Side-chain substitutions in a minibinder against a phage protein

The target was a phage protein with the sequence: MIKDKISEIYDALMSDEELSKITIKSFERPETLPTDQTSIVIIPLGPPIQSDQGSNTSFSKTFLYQINVESINRIECKKMQGLVEKVMESQGFYQIAGGLDEWIPEIKRYADARTYKGKSKLYDDY

The starting design was a 66-residue minibinder with the sequence: VKDYEDMKESEVLRFYLKIMGRLVDSASRALAAGEDPADESRLAIERTKGLMAEIERLLREAEAAE

Computed backbone of the complex, before any changes:
């Protein structure tokens, strides 16, 4: 069975009671929301990568995702990204250093953006 | 400055470019400081730069249509 990792991540995020109340936006068709709505953007950073780390886990695939939380409220941005981190950890993803937490004056929204890396088993076809 | 809900596609694309550029800068500093394995940081940087180039192309197309 061919699996879609971004759909798995979407479903995992929406299973959290608090995250399920906010909108996950499409990256491919940039769109806006009412100004006071908090949003999440899931951005795949390229196709899955064949991973061979010299262990017994030959031919696993590596996934990279950028996940942005955007809001007019800085505290809500930080809170929701904290929840995203916990969900991503449950999916086998960990945050790579070098995140962003900034006010963006041009759009009057805070953005908290993190990059997550995870692996799959070879026998799952992605 | 417009409300977020009224922004054009080009304005949203510029916002994404700004975020990604700052993420590249942040990841580059982490790489220089040895905070992550170097190949993980380099991959994230390279993939983000590639996506920025595609967004720049989309931005030019959106501006031409506007």
């Amino acid at each position: 069975m061919i699996k879609d990792k971004i759909s798995e991540i979407y479903d995992a995020l929406m299973s959290d009671e608090e995250l399920s109340k906010i909108t996950i936006k499409s990256f491919e068709r940039p769109e806006t929301l009412p100004t006071d709505q908090t949003s999440i953007v899931i951005i795949p950073l390229g196709p899955p990568i064949q991973s061979d780390q010299g262990s017994n886990t030959s031919f696993s695939k590596t996934f990279l995702y950028q996940i942005n939380v955007e809001s007019i409220n800085r505290i809500e941005c930080k809170k929701m990204q904290g929840l995203v981190e916990k969900v991503m950890e449950s999916q086998g993803f960990y945050q790579i250093a070098g995140g962003l937490d900034e006010w963006i004056p041009e759009i009057k929204r805070y953005a908290d953006a993190r990059t997550y890396k995870g692996k799959s088993k070879l026998y799952d076809d992605y | 400055v417009k409300d977020y809900e009224d922004m054009k596609e080009s304005e949203v694309l510029r916002f994404y470019l700004k975020i990604m550029g700052r993420l590249v800068d942040s990841a580059s500093r982490a790489l220089a400081a040895g905070e992550d394995p170097a190949d993980e940081s380099r991959l994230a940087i390279e993939r983000t730069k590639g996506l920025m180039a595609e967004i720049e192309r989309l931005l030019r197309e959106a501006e031409a249509a506007e």

The site was a face of β-strands bordered by loops. It offered nonpolar surface at target Phe27, Ile43, Leu45 and Leu100, interspersed with polar side chains such as Gln66, Glu70 and Lys117. The binder covered it with two helices, their connecting loop and an N-terminal tail. All structures and effects on binding described here were predicted by computer, not measured in a laboratory.

The first round combined Glu35Ile + Arg47Gln. Binder Glu35, in the connecting loop, had no lasting target contact, while Arg47, in the second helix, hydrogen-bonded to the backbone of target Leu45 and Pro47. The pair was computed to be neutral, so the start remained the working design. Ile35 met target Ala97, and Gln47 kept only a contact with Leu45. Either the arginine's bonds were dispensable or the added packing offset their loss.

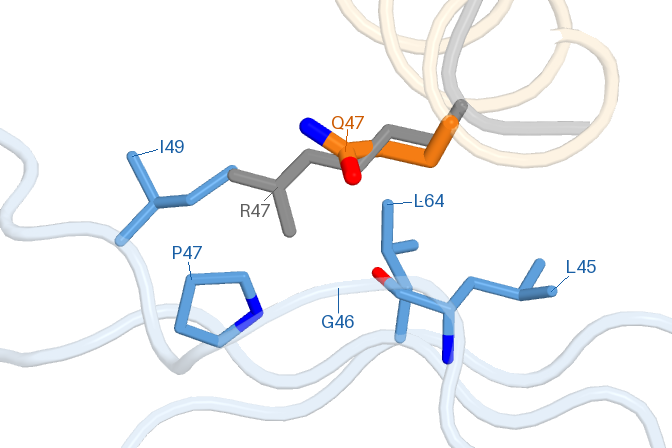
Arg47Gln near target Leu45, Pro47 and Ile49, with the old side chain gray, the new one orange and target residues blue. Throughout, dashed lines are the polar contacts of just the one model drawn; the text goes by what most predictions agree on, which may be fewer bonds.

Met7Phe + Arg47Trp replaced the same arginine along with a tail methionine that rested on target Ile107. This was computed to be strongly unfavorable and was discarded. The binder could not be placed reliably. Either rigid ring may have fitted poorly where a flexible chain had lain.

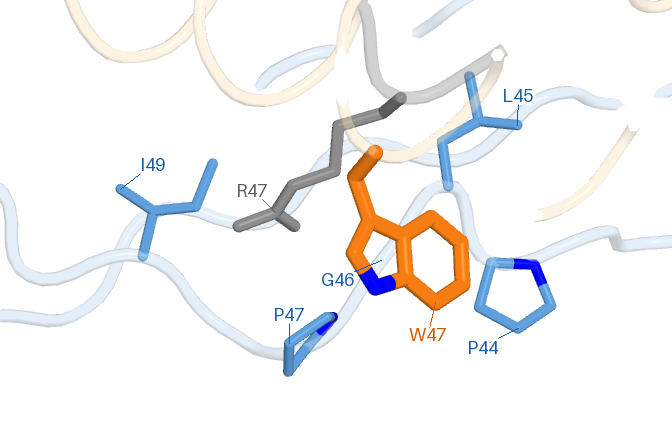
Arg47Trp beside target Leu45, Gly46, Pro47 and Ile49.

Leu51Phe altered a second-helix residue that touched target Phe27. The substitution was computed to be favorable and entered the working design. Phe51 retained that contact and also reached target Ile43 and Leu45. The larger ring probably covered this nonpolar patch more fully, although contacts elsewhere shifted too.

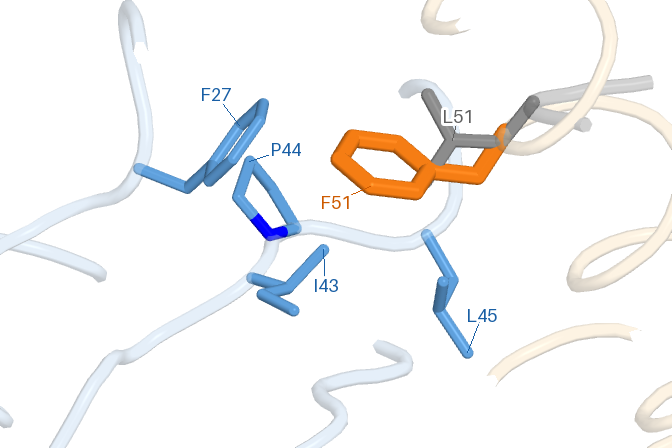
Leu51Phe with target Phe27, Ile43 and Leu45.

Next came Leu13Thr + Glu40Asp. Binder Leu13, in the first helix, lay against target Pro30; Glu40, in the second, hydrogen-bonded to target Tyr94 and formed a salt bridge with Lys117. Computed to be unfavorable, the pair was dropped. Thr13 only grazed the target, and Asp40 kept the salt bridge but lost Tyr94. Either shortened side chain could have been responsible.

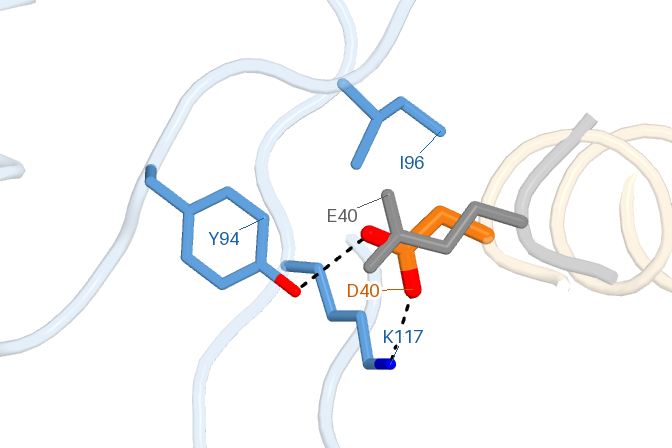
Glu40Asp with target Tyr94, Ile96 and Lys117.

Phe15Leu changed a first-helix residue lying on target Ile107. The effect was computed to be neutral, and Phe15 stayed. Leucine made the same contact, suggesting that an aromatic ring was not required here.

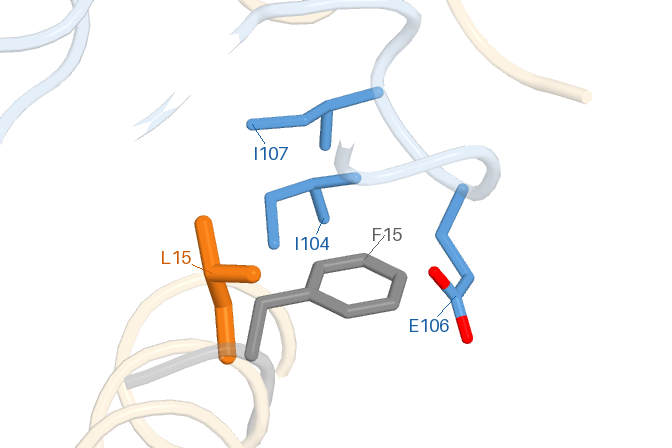
Phe15Leu near target Ile104, Glu106 and Ile107.

Tyr16Lys + Leu23Asn also fell in the first helix. Tyr16 had touched target Phe27 and hydrogen-bonded to Glu70, while Leu23 sat among target Gln66, Gly99, Leu100 and Ala113. The round was computed to be strongly unfavorable and was not carried forward. No dependable binding geometry emerged. Burying polar groups in place of two packing side chains was probably costly, though their shares could not be separated.

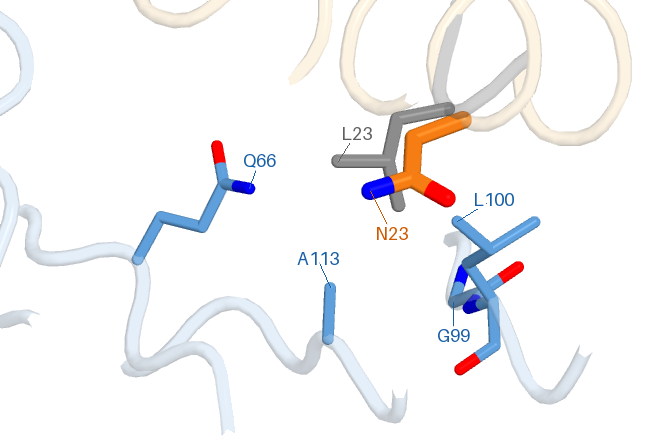
Leu23Asn, overlaid on the earlier design's pose, with target Gln66, Gly99, Leu100 and Ala113.

In Glu40Tyr + Glu61Trp, the binder gave up the glutamate bound to target Tyr94 and Lys117, and another that had no persistent target contact. The result was computed to be unfavorable, and both glutamates were retained. Tyr40 leaned on Lys117 without the salt bridge or hydrogen bond, and Trp61 stayed clear of the target. The lost polar bonds were the likelier cause.

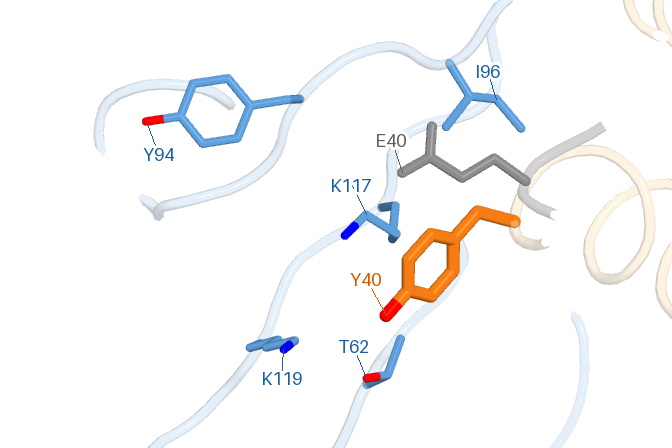
Glu40Tyr beside target Tyr94, Ile96 and Lys117.

Leu13Phe + Arg47Thr exchanged the leucine on target Pro30 and the arginine bonded to the target backbone. It was computed to be strongly unfavorable and was set aside. With the binder's placement uncertain, no contacts could explain the result. Crowding by phenylalanine was one possibility; threonine's short reach and low helix propensity were others.

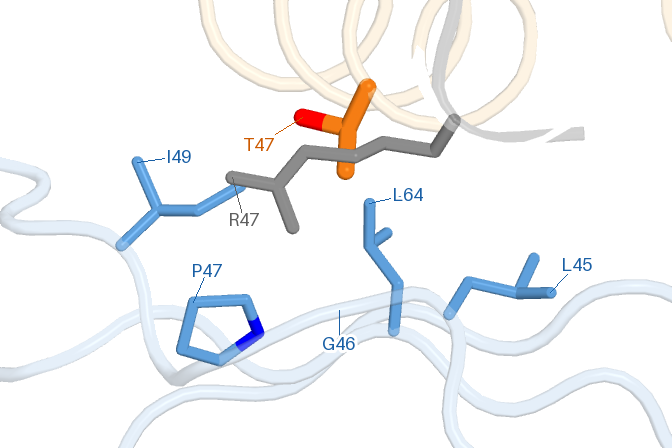
Arg47Thr near target Leu45, Pro47, Ile49 and Leu64.

Leu23Tyr enlarged the binder residue nestled among target Gln66, Gly99, Leu100 and Ala113. This was computed to make little difference, so leucine remained. Of those neighbors Tyr23 kept only Gly99, but it hydrogen-bonded to target Thr115, perhaps compensating for the lost packing.

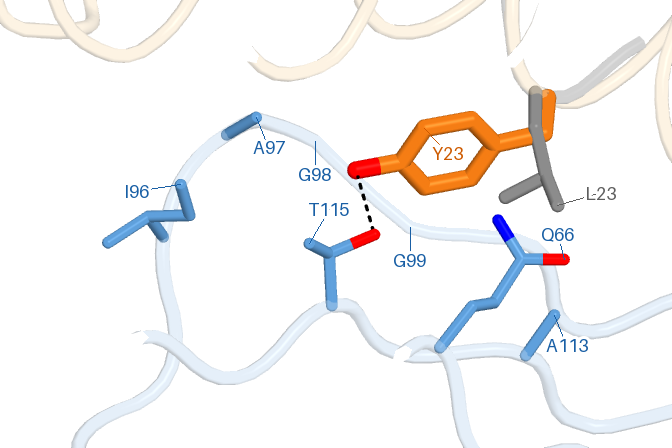
Leu23Tyr with target Gln66, Gly99, Ala113 and Thr115.

Ile19Val + Glu40Asn shortened a first-helix residue on target Leu100 and removed the charge facing target Lys117. The combination was computed to be neutral and was not adopted. Val19 still reached Leu100, and Asn40 hydrogen-bonded to Lys117. An uncharged polar partner apparently could serve this lysine.

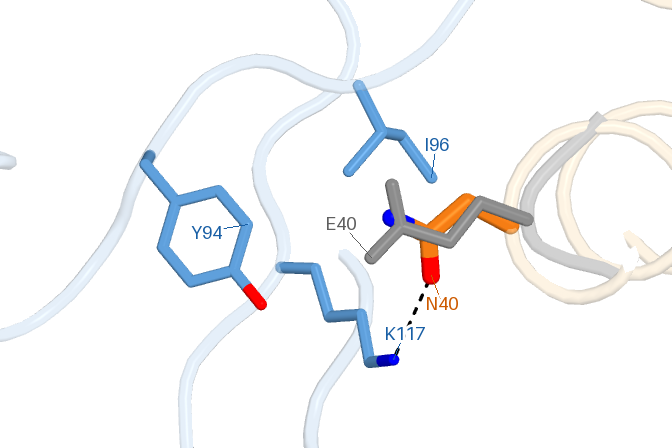
Glu40Asn alongside target Tyr94, Ile96 and Lys117.

The following round made Tyr4Glu + Leu13Val. Tyr4, in the tail, had hydrogen-bonded to the backbone of target Glu31 and touched Thr32, Leu33 and Arg109; binder Leu13 had covered target Pro30. The pair was computed to be strongly unfavorable and was rejected. The prediction settled on no trustworthy arrangement, so the cause was unclear, though both substitutions removed nonpolar surface.

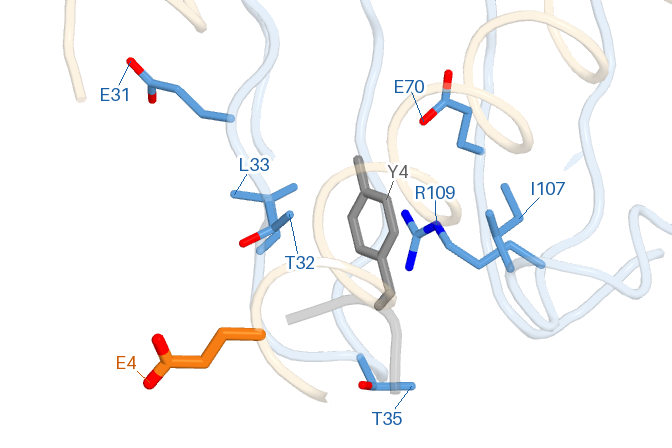
Tyr4Glu, overlaid on the earlier design's pose, near target Glu31, Leu33, Glu70 and Arg109.

Tyr4Arg + Glu40Asp replaced that same tyrosine and the glutamate engaging target Tyr94 and Lys117. Together they were computed to be favorable, and both joined the working design. Arg4 formed salt bridges with target Glu31 and Glu70 and lay along Leu33 and Thr35, while Asp40 stayed paired with Lys117. A positive charge plausibly suited the two target acids, but neither substitution was tested alone.

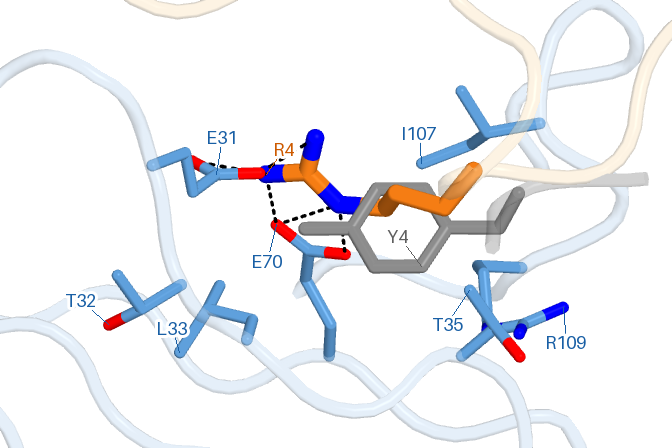
Tyr4Arg with target Glu31, Leu33, Thr35 and Glu70.

Leu43Met concerned a second-helix residue in contact with target Ile49, Leu64 and Lys117. It was computed to be neutral, leaving the working design unchanged. Met43 still met Ile49 and Leu64, so a similarly sized nonpolar chain seemed sufficient.

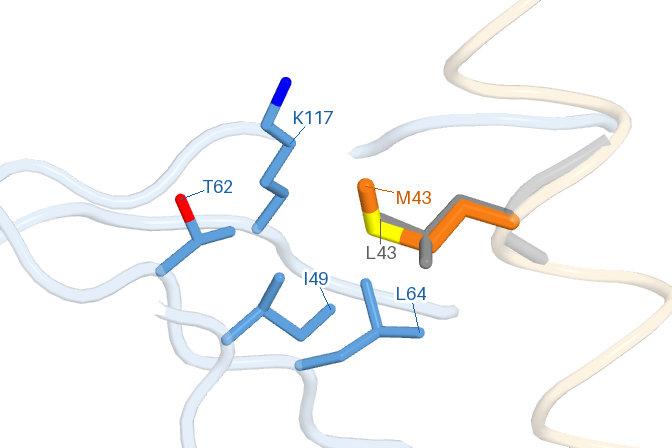
Leu43Met near target Ile49, Leu64 and Lys117.

Ala27Leu lengthened a first-helix side chain that touched target Ala97. Computed to be favorable, it was kept. Leu27 only brushed target Ile96, Ala97, Gly98 and Thr115, but binder Ala30 and Glu35 gained contact with Ala97, and binder Asp36 with Ile96. The benefit may have come from reseating the binder against this target loop, despite some packing lost by binder Met20 and Leu23.

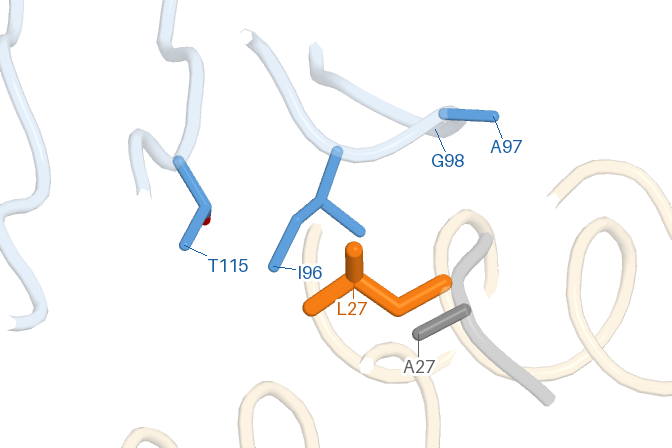
Ala27Leu beside target Ile96, Ala97, Gly98 and Thr115.

Asp3Glu added a methylene group to a tail residue resting on target Thr35. The change was computed to be unfavorable, and aspartate stayed. Glu3 found no stable partner, and binder Arg4 lost its salt bridges to target Glu31 and Glu70. The tail appeared to have rearranged, with new bonds from binder Met7 and Glu9 failing to compensate.

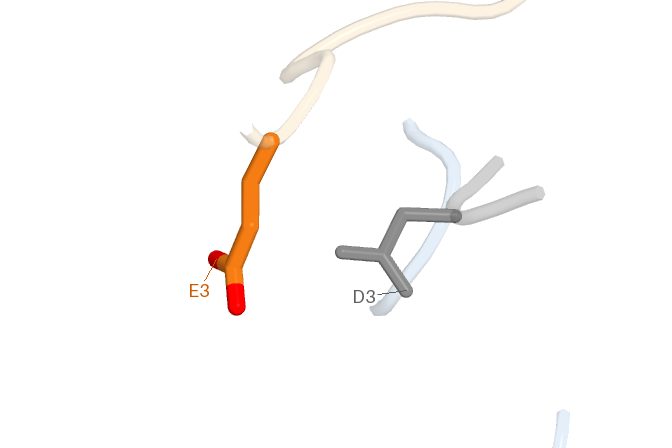
Asp3Glu, with the old binder overlaid on the new pose and no target residue near enough to draw.

Phe15Ile + Met20Asn changed two first-helix residues. Phe15 by then contacted target Glu70, Ile104 and Ile107, whereas Met20 scarcely reached target Leu45 and Gln66. The pair was computed to be favorable and was adopted. Ile15 lay against target Glu106 and Ile107, and Asn20 hydrogen-bonded to target Gln66. Trading a loose methionine for a paired amide was a plausible reason, though the round did not isolate it.

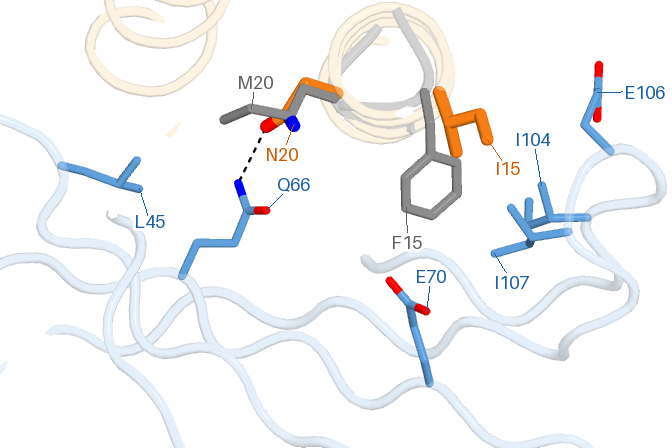
Phe15Ile + Met20Asn with target Gln66, Glu70, Glu106 and Ile107.

The best design overall carried Tyr4Arg + Phe15Ile + Met20Asn + Ala27Leu + Glu40Asp + Leu51Phe. It was computed to be far more favorable than the start, with a confidently predicted interface, and its sequence was: VKDREDMKESEVLRIYLKINGRLVDSLSRALAAGEDPADDSRLAIERTKGFMAEIERLLREAEAAE

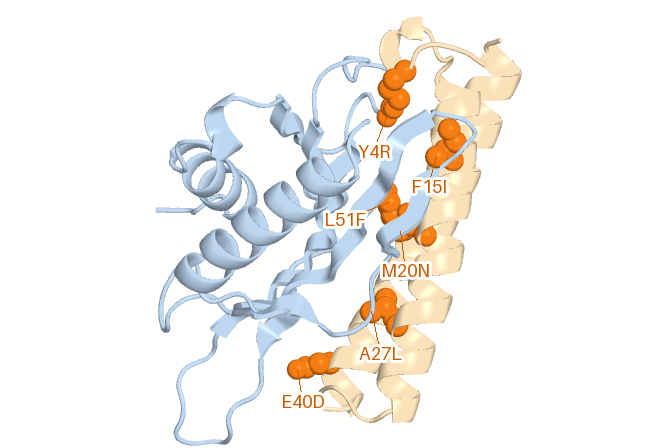
The final complex, with the target pale blue, the binder pale orange and side chains that differ from the start as orange spheres.

Taken together, the predictions favored a binder that covered the target's nonpolar patches and gave nearby polar groups a partner. Packing came from an aromatic ring at binder position 51 over target Phe27, Ile43 and Leu45, a leucine at 27 beside the target's Ala97 loop, and nonpolar chains at 15, 19 and 43, where conservative changes were tolerated. The preferred polar residues, each introduced with another substitution, were arginine at 4 near target Glu70, asparagine at 20 facing target Gln66, and aspartate at 40 paired with target Lys117. Binder Arg47 bonded to the target backbone, although glutamine was tolerated there in one combination.

The predictions also favored keeping binder Asp3, Leu13 and Tyr16, and a sizable side chain at 23. They disfavored lengthening Asp3 and, on the weaker evidence of paired substitutions, glutamate at 4, phenylalanine at 7, any tested replacement of Leu13, lysine at 16 with asparagine at 23, tyrosine at 40, and tryptophan or threonine at 47.